The target is a PTS EIIA type-2 domain-containing protein from Enterococcus, possibly shown here as a single domain. The binding site lies along one of its helices and extends over neighboring strands and loops.

Target sequence: MNDKLIQIFFDSSLTSKAEVFQLIAEQANPAKKEELYNLLQNRETVGSTLIAENIVLPHLESEAVLKSQVLFLKFRQEIDWGEQTGPVKLAIAIILKKQEEQAVKVAISQLTRTLADEEYLAELLLAEEPEAFNQLIRRKHE

Starting 66-residue minibinder: QNLPAFFQWLMEILADLDGFTDDGLDEVEDMAREIAANPKNAEENRQMALKILDKIATVRERRRAQ

A model of the two together, with the target as the first chain:
């Protein structure tokens, strides 16, 4: 599969949801960071992006996105995501270009196999070494 | 009440299945069948996969009629 689609950040020192959203927005397009940050915030008002205990799926779709990406962000310390979601250890962020090519959409949809797998998600949370974390993601999605 | 965030997002990106190539439909179908067939997957996720399969079947039926 397309390794350029997946970006991995192990042992991130980010400490707040706002900092995480700033990183995601900057990754999507530094020149449009504020606009993209606001999209992430607006999505939070609709409801939680929790997909499993301690794991969230923040996502955005915009014409401002330069390149579609999936970020795996493992945090050094739990991040308070608010009362509805609780503490977060891992964010899997989906950054999608508007009118993206089908092949890219299909590739991102394949994440469903792994994100539906509770044992796999537990392995990601328990990984203590960057190489192990990377291999869990790359081998699963290669 | 509240759907899992991934399920909601997935349905949004697959809303345009009519535009997928046959190969693209095959890849999504294989994924959905795998999820639906595994009893260890949460029931909600398995039902989501069945909905995806229904959408693909509808697209293919329309293509046969053209």
């Amino acid at each position: 599969m397309n390794d350029k689609l997946i970006q991995i950040f192990f042992d991130s020192s980010l400490t707040s949801k706002a900092e995480v959203f700033q990183l995601i927005a900057e990754q999507a397009n530094p020149a449009k960071k504020e606009e993209l940050y606001n999209l992430l915030q607006n999505r939070e008002t609709v409801g939680s992006t929790l997909i499993a205990e301690n794991i969230v799926l923040p996502h955005l779709e915009s014409e401002a996105v330069l390149k579609s990406q999936v970020l795996f962000l493992k945090f050094r310390q739990e991040i308070d995501w608010g009362e509805q979601t609780g503490p977060v250890k891992l964010a899997i962020a989906i950054i999608l270009k508007k009118q993206e090519e089908q092949a890219v959409k299909v590739a991102i949809s394949q994440l469903t196999r792994t994100l539906a797998d509770e044992e796999y998600l537990a392995e990601l949370l328990l990984a203590e070494e960057p190489e192990a974390f990377n291999q869990l993601i790359r081998r699963k999605h290669e | 009440q509240n759907l899992p965030a991934f399920f909601q997002w997935l349905m949004e990106i697959l809303a345009d299945l009519d535009g997928f190539t046959d190969d693209g439909l095959d890849e999504v179908e294989d994924m959905a069948r795998e999820i639906a067939a595994n009893p260890k997957n949460a029931e909600e996720n398995r039902q989501m996969a069945l909905k995806i399969l229904d959408k693909i079947a509808t697209v293919r039926e329309r293509r046969r009629a053209q």

At the start, the binder's first two helices and nearby loops met the target helix running from Gln102 past Leu115, while binder Trp9 reached His59 and Ile94 on the target's strands. All structures and effects described here were computed by structure prediction, not measured. Each design was made from, and compared with, the best one so far, called the baseline.

## Design 1

Glu27Arg/Glu34Gln was predicted to weaken binding sharply. In the binder's second helix, Glu27 had rested on target Val106 and made a backbone hydrogen bond to Gln110, while Glu34 formed a salt bridge with target Arg113. The variant could not be placed reliably. Removing acids and adding a positive charge near an arginine probably hurt, though the mutations' effects could not be separated.

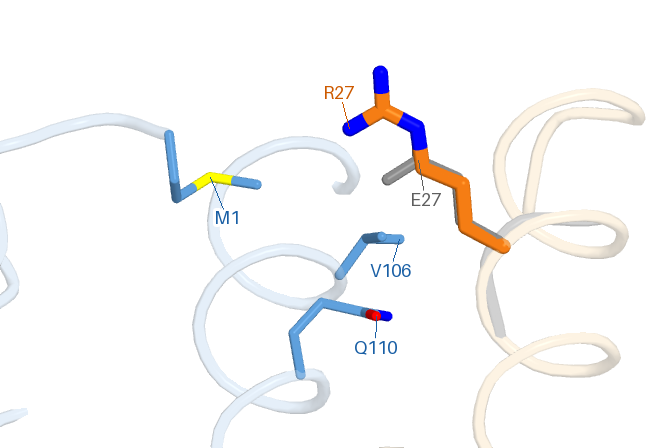
Glu27Arg overlaid on the baseline pose near target Val106 and Gln110, with the old side chain gray, the new one orange and target residues blue. Dashes in these pictures mark polar contacts in a single prediction; only those that persist from model to model count as bonds in the text.

## Design 2

With Phe7Trp, predicted binding was improved. Phe7, in the first helix, had no consistent target contact, whereas Trp7 lay against target Thr112. The larger indole ring apparently reached surface that the phenyl ring could not, outweighing binder Met31's lost contact with target Ser109. This became the baseline.

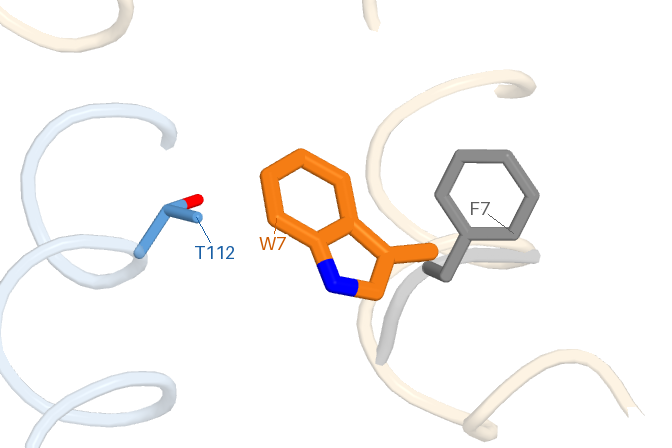
Phe7Trp beside target Thr112.

## Design 3

Ala5Ser/Met31Leu/Asn45Leu was expected to reduce affinity greatly. The binder shifted, and its Phe6 left target Ile51, Leu115 and Ala116 for Leu57, His59 and Ile94. Met31, in the second helix, had spanned target Gln110, Thr112 and Arg113, but Leu31 kept only Arg113. Leu45, in the third helix, lost target Ala116, and loop residue Ser5 just grazed target Arg43. No one mutation could be blamed.

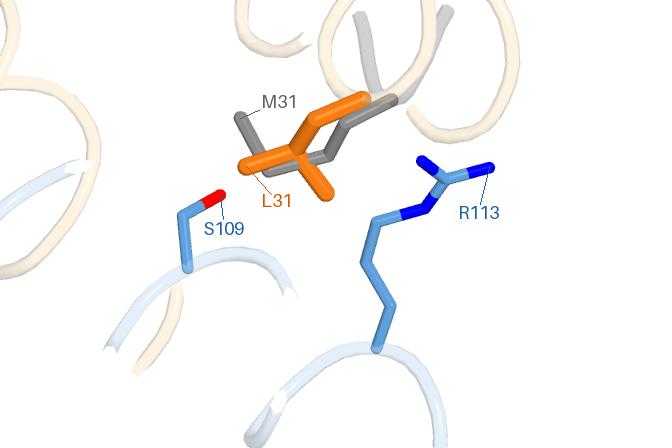
Met31Leu near target Ser109 and Arg113, with the old binder overlaid on the new pose.

## Design 4

Thr21Val alone was predicted to weaken binding severely. Thr21, in the loop after the first helix, had hydrogen-bonded to target Gln102 through backbone and side chain, and the variant had no dependable pose. Valine has nearly threonine's shape but a methyl in place of the hydroxyl, so that polar group probably mattered.

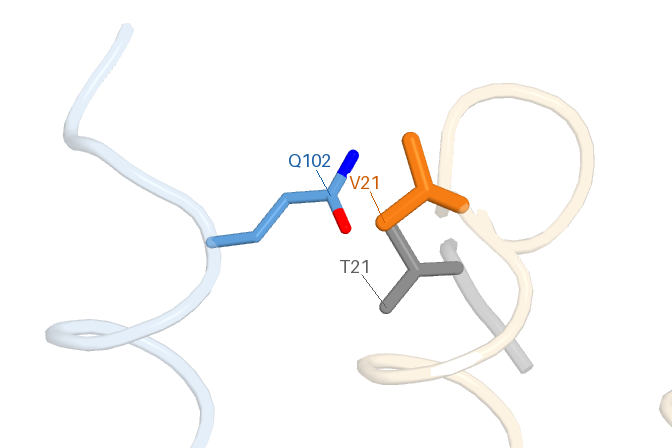
Thr21Val beside target Gln102.

## Design 5

Predicted binding was much reduced by Phe6Leu/Asp30Ala/Glu34Leu. Phe6, in the N-terminal loop, had covered target Ile51, Thr112, Leu115 and Ala116. Glu34 had paired with target Arg113, which Asp30 only skimmed. No credible complex emerged. As in design 1, the acid that paired with Arg113 was gone, a plausible but unisolated cause.

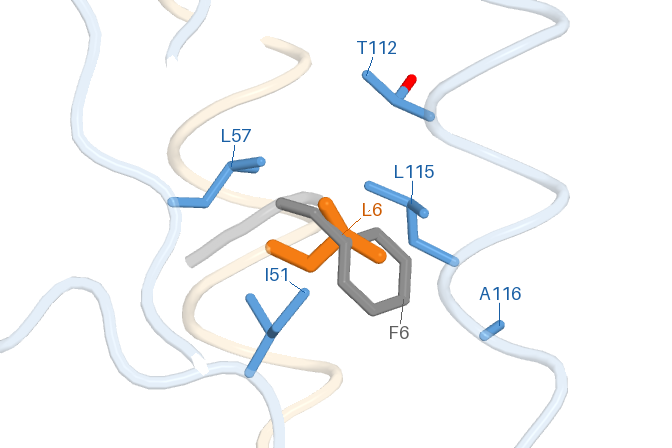
Phe6Leu among target Ile51, Leu57, Thr112, Leu115 and Ala116.

## Design 6

Phe6Ala/Phe20Met/Asn41Val was expected to reduce affinity substantially. Alanine removed the ring at position 6, and flexible methionine replaced loop residue Phe20, which had lain on target Gln102 and Val106. Asn41 had been only marginally in touch with target Ala116 and Asp117. The binder's placement became uncertain, perhaps because aromatic packing was removed at both ends of the first helix at once.

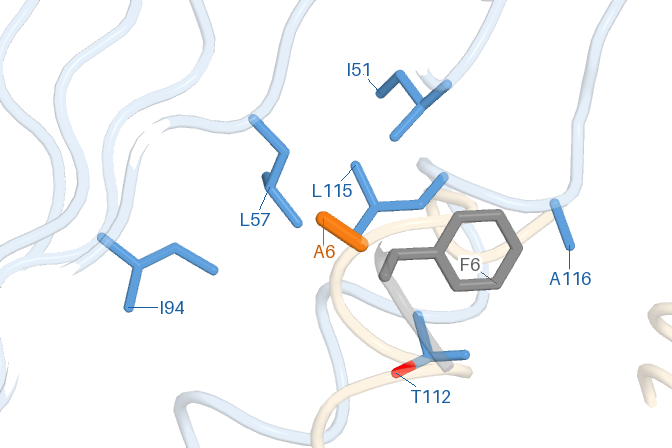
Phe6Ala overlaid on the baseline pose near target Ile51, Leu57, Thr112 and Leu115.

## Design 7

Pro4Gly/Phe6Pro/Gly19Gln was predicted to strengthen binding. Pro6 kept only target Ile51, but binder Trp7 spread onto Leu115 and Ala116, which Phe6 had covered. Gly4 brushed target Ser48, and Gln19 retained glycine's backbone hydrogen bond to target Gln102. Phe6 was therefore dispensable in this setting. Moving the proline may have reshaped the loop to make room for Trp7, though no mutation was tested separately. All three were carried forward.

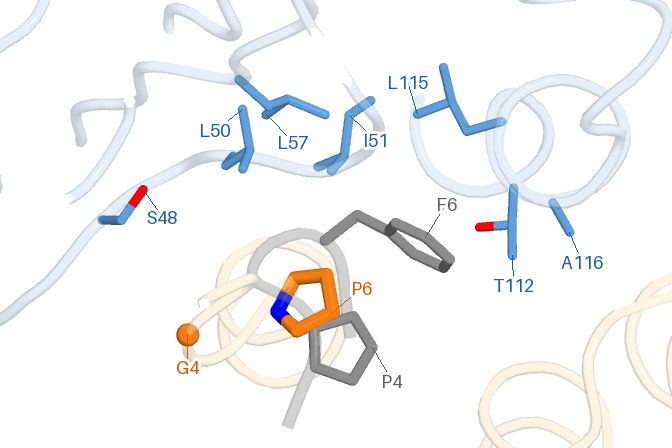
Phe6Pro and Pro4Gly near target Ser48, Ile51, Leu115 and Ala116.

## Design 8

Ala5Ser/Ile13Leu was expected to enhance affinity. In the first helix, Ile13 had touched target Lys105 and Ile108; Leu13 added Leu96 and Ser109, perhaps because leucine branches farther from the backbone. Ser5 and Gly4 formed backbone hydrogen bonds to target Arg43, so the serine hydroxyl was not necessarily responsible. The pair shared the credit and entered the baseline.

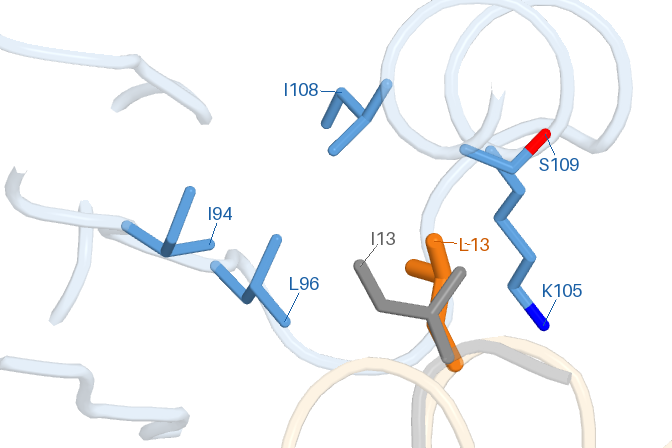
Ile13Leu among target Ile94, Leu96, Lys105, Ile108 and Ser109.

## Design 9

Gly24Gln was predicted to weaken binding markedly. Gly24, in the second helix, had scarcely touched target Gln102 and Val106. Glutamine settled against Val106, but farther away Ser5 lost its hydrogen bond to target Arg43, and Trp9 lost target Leu57 and Ile108. The added bulk may have nudged the binder out of its fit.

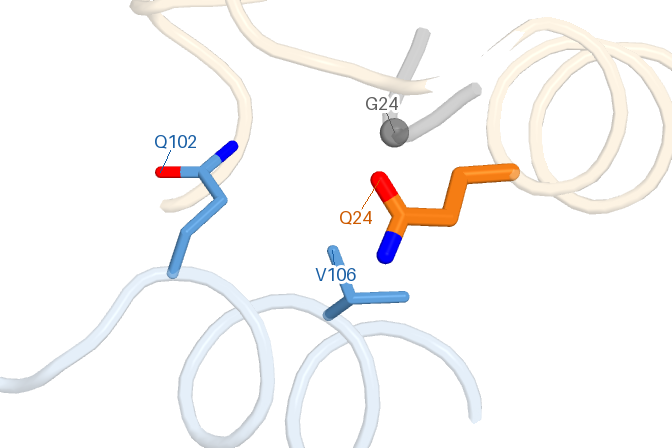
Gly24Gln beside target Gln102 and Val106.

## Design 10

For Asp30Tyr/Asn41Asp, predicted binding was strongly reduced. Both positions were peripheral, Asp30 near target Arg113 and loop residue Asn41 near target Ala116 and Asp117, yet the model found no convincing pose. Those light contacts explained little, although losing an acid near arginine and adding one near aspartate could each be unfavorable.

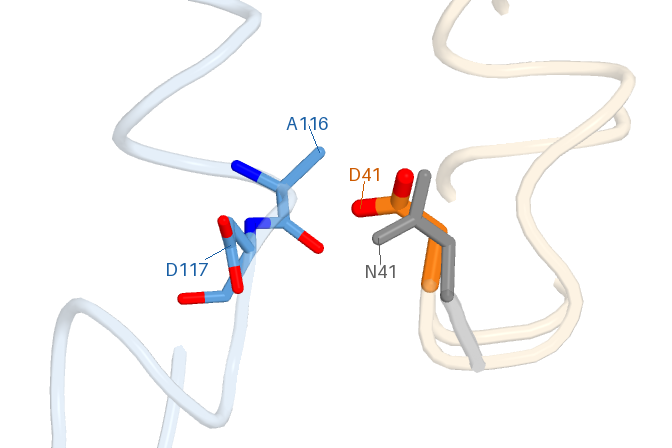
Asn41Asp overlaid on the baseline pose near target Ala116 and Asp117.

## Design 11

Met31Leu by itself was expected to cause a large drop in affinity. Met31 had stretched across target Ser109, Gln110, Thr112 and Arg113, and the leucine variant could not be docked with confidence. Together with design 3, this suggested that a long, unbranched side chain follows this surface better than a shorter, branched one.

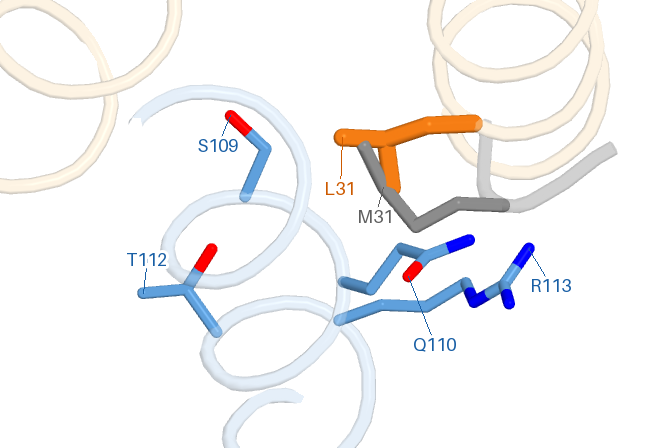
Met31Leu against target Ser109, Gln110, Thr112 and Arg113.

## Design 12

Asn45Leu was predicted to weaken binding considerably. This third-helix position moved from target Ala116 to Thr112. As in design 9, Ser5 lost target Arg43 and Trp9 lost target Leu57 and Ile108, while binder Pro6 and Leu10 took up Leu57. The more hydrophobic residue seemed to favor a poorer overall arrangement.

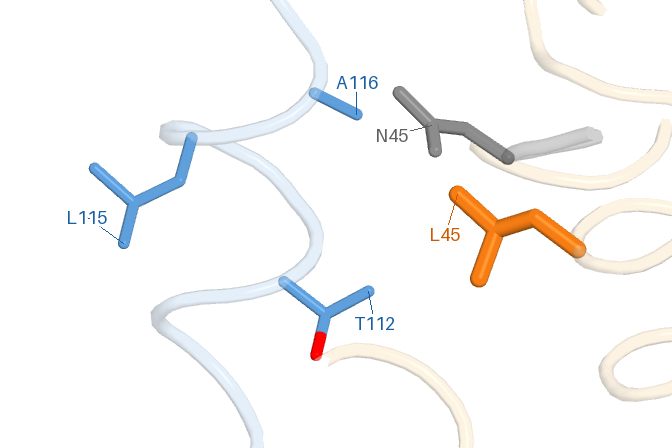
Asn45Leu near target Thr112, Leu115 and Ala116.

## Design 13

Predicted binding was far lower with Leu3Pro/Gly24Gln/Met31Leu. Leu3, in the N-terminal loop, had leaned on target Val46, and the variant had no trustworthy pose. The other two mutations had each been damaging alone, so little could be learned about proline at position 3.

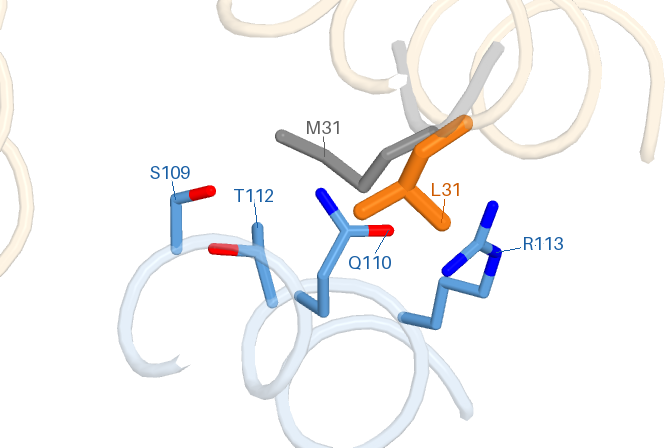
Met31Leu overlaid on the baseline pose near target Ser109, Gln110, Thr112 and Arg113.

## Design 14

Gly24Gln/Ile35Leu/Asn45Leu was expected to reduce affinity. Ile35, in the second helix, had covered target Thr112, Arg113 and Ala116, while Leu35 kept only Thr112. Leu45 also met Thr112, Gln24 made only glancing contacts, and the Ser5 and Trp9 losses recurred. The decline was milder than for Gly24Gln or Asn45Leu alone, which the contacts did not explain.

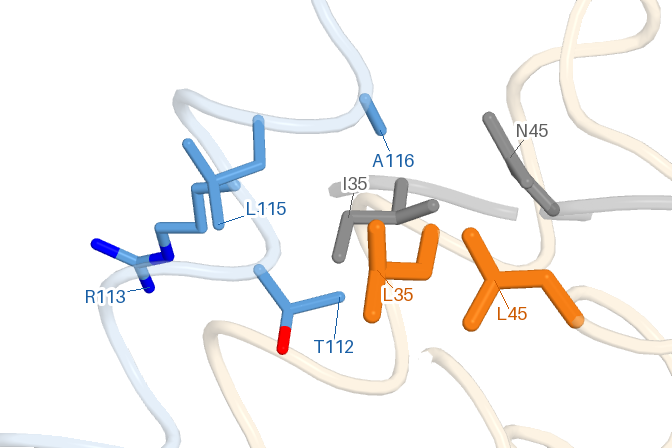
Ile35Leu and Asn45Leu near target Thr112, Arg113, Leu115 and Ala116.

## Design 15

Leu10Phe was predicted to weaken binding greatly. Leu10, in the first helix, had sat on target Ser109 and Thr112. Phenylalanine left Ser109 and reached Leu111 and Leu115, but binder Ser5, Trp7 and Trp9 lost target Arg43, Ala116 and Leu57, respectively. The ring probably gained its contacts by displacing its neighbors.

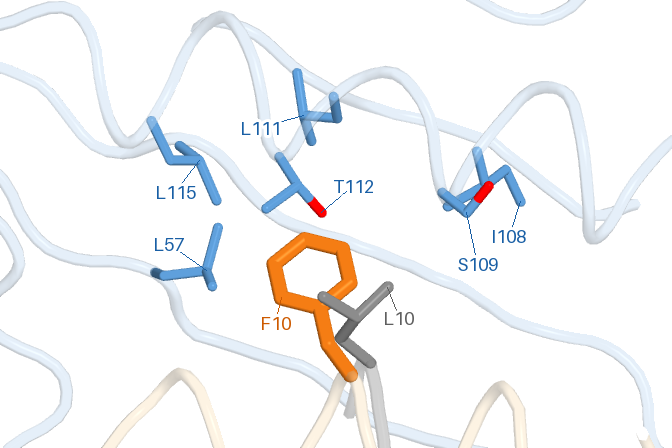
Leu10Phe among target Leu57, Ser109, Leu111, Thr112 and Leu115.

## Design 16

Leu13Ile/Leu14Ala/Phe20Val was expected to reduce affinity steeply, and its binding mode was unresolved. It reversed the position 13 change from design 8, trimmed Leu14 at the fringe of target Ser109, and removed the ring lying over target Gln102, Lys105 and Val106. Thinner hydrophobic packing was a likely cause, though each mutation's share was unknown.

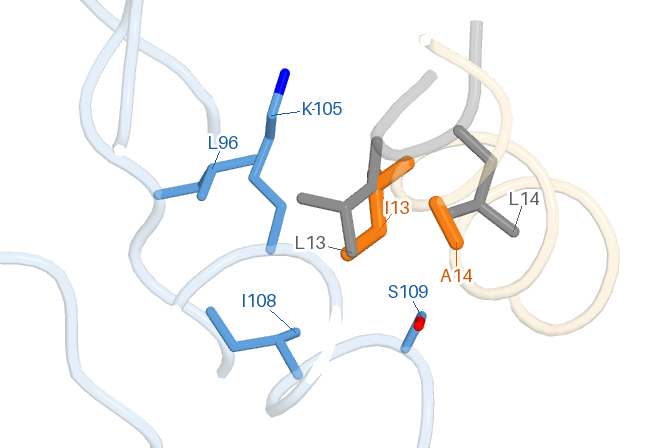
Leu13Ile and Leu14Ala near target Leu96, Lys105, Ile108 and Ser109.

## Design 17

With Lys40Glu, predicted binding was drastically reduced. Lys40, in the loop after the second helix, had formed a salt bridge with target Glu119. The variant had no well-defined pose, consistent with an attraction becoming a repulsion.

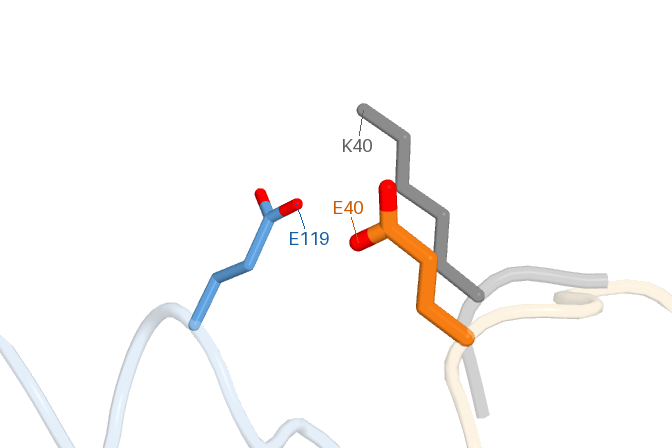
Lys40Glu overlaid on the baseline pose beside target Glu119.

## The resulting binder

Design 8 was the best overall, carrying Pro4Gly/Ala5Ser/Phe6Pro/Phe7Trp/Ile13Leu/Gly19Gln. Its interface was confidently modelled, and its predicted binding was much improved over the start.

Final sequence: QNLGSPWQWLMELLADLDQFTDDGLDEVEDMAREIAANPKNAEENRQMALKILDKIATVRERRRAQ

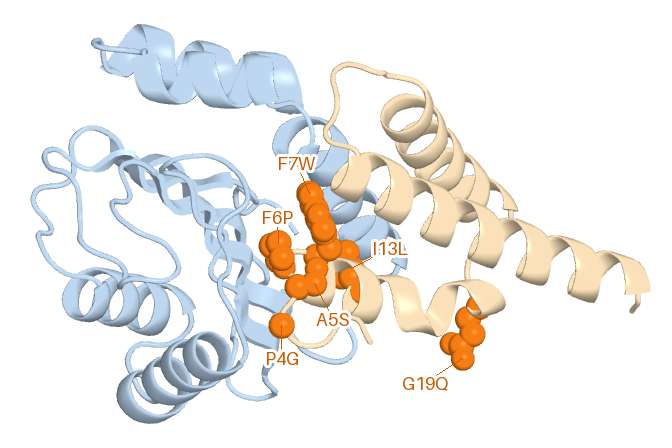
The final complex, with the target pale blue, the binder pale orange and side chains that differ from the start as orange spheres.

The predictions favor a closely fitted hydrophobic face on the binder's first helix: Trp7 over target Thr112, Leu115 and Ala116; Trp9 against Leu57, His59, Ile94 and Ile108; Leu10 on Ser109 and Thr112; and Leu13 reaching Leu96. Flexible Met31 continues this packing along the target helix. Binder Phe20 and Ile35 also appear useful, though they were changed only in combinations.

Around this core, the predictions favor matched polar partners: a hydroxyl at binder position 21 for target Gln102, a positive charge at 40 for Glu119, and probably an acid at 34 for Arg113. The best design also had an N-terminal loop whose backbone reached target Arg43.

The changes to avoid were added bulk at binder positions 10 and 24, leucine at 31 or 45, valine at 21 and an acid at 40. A new local contact tended not to help predicted binding when it came at the expense of Trp9's packing and the loop's hold on target Arg43.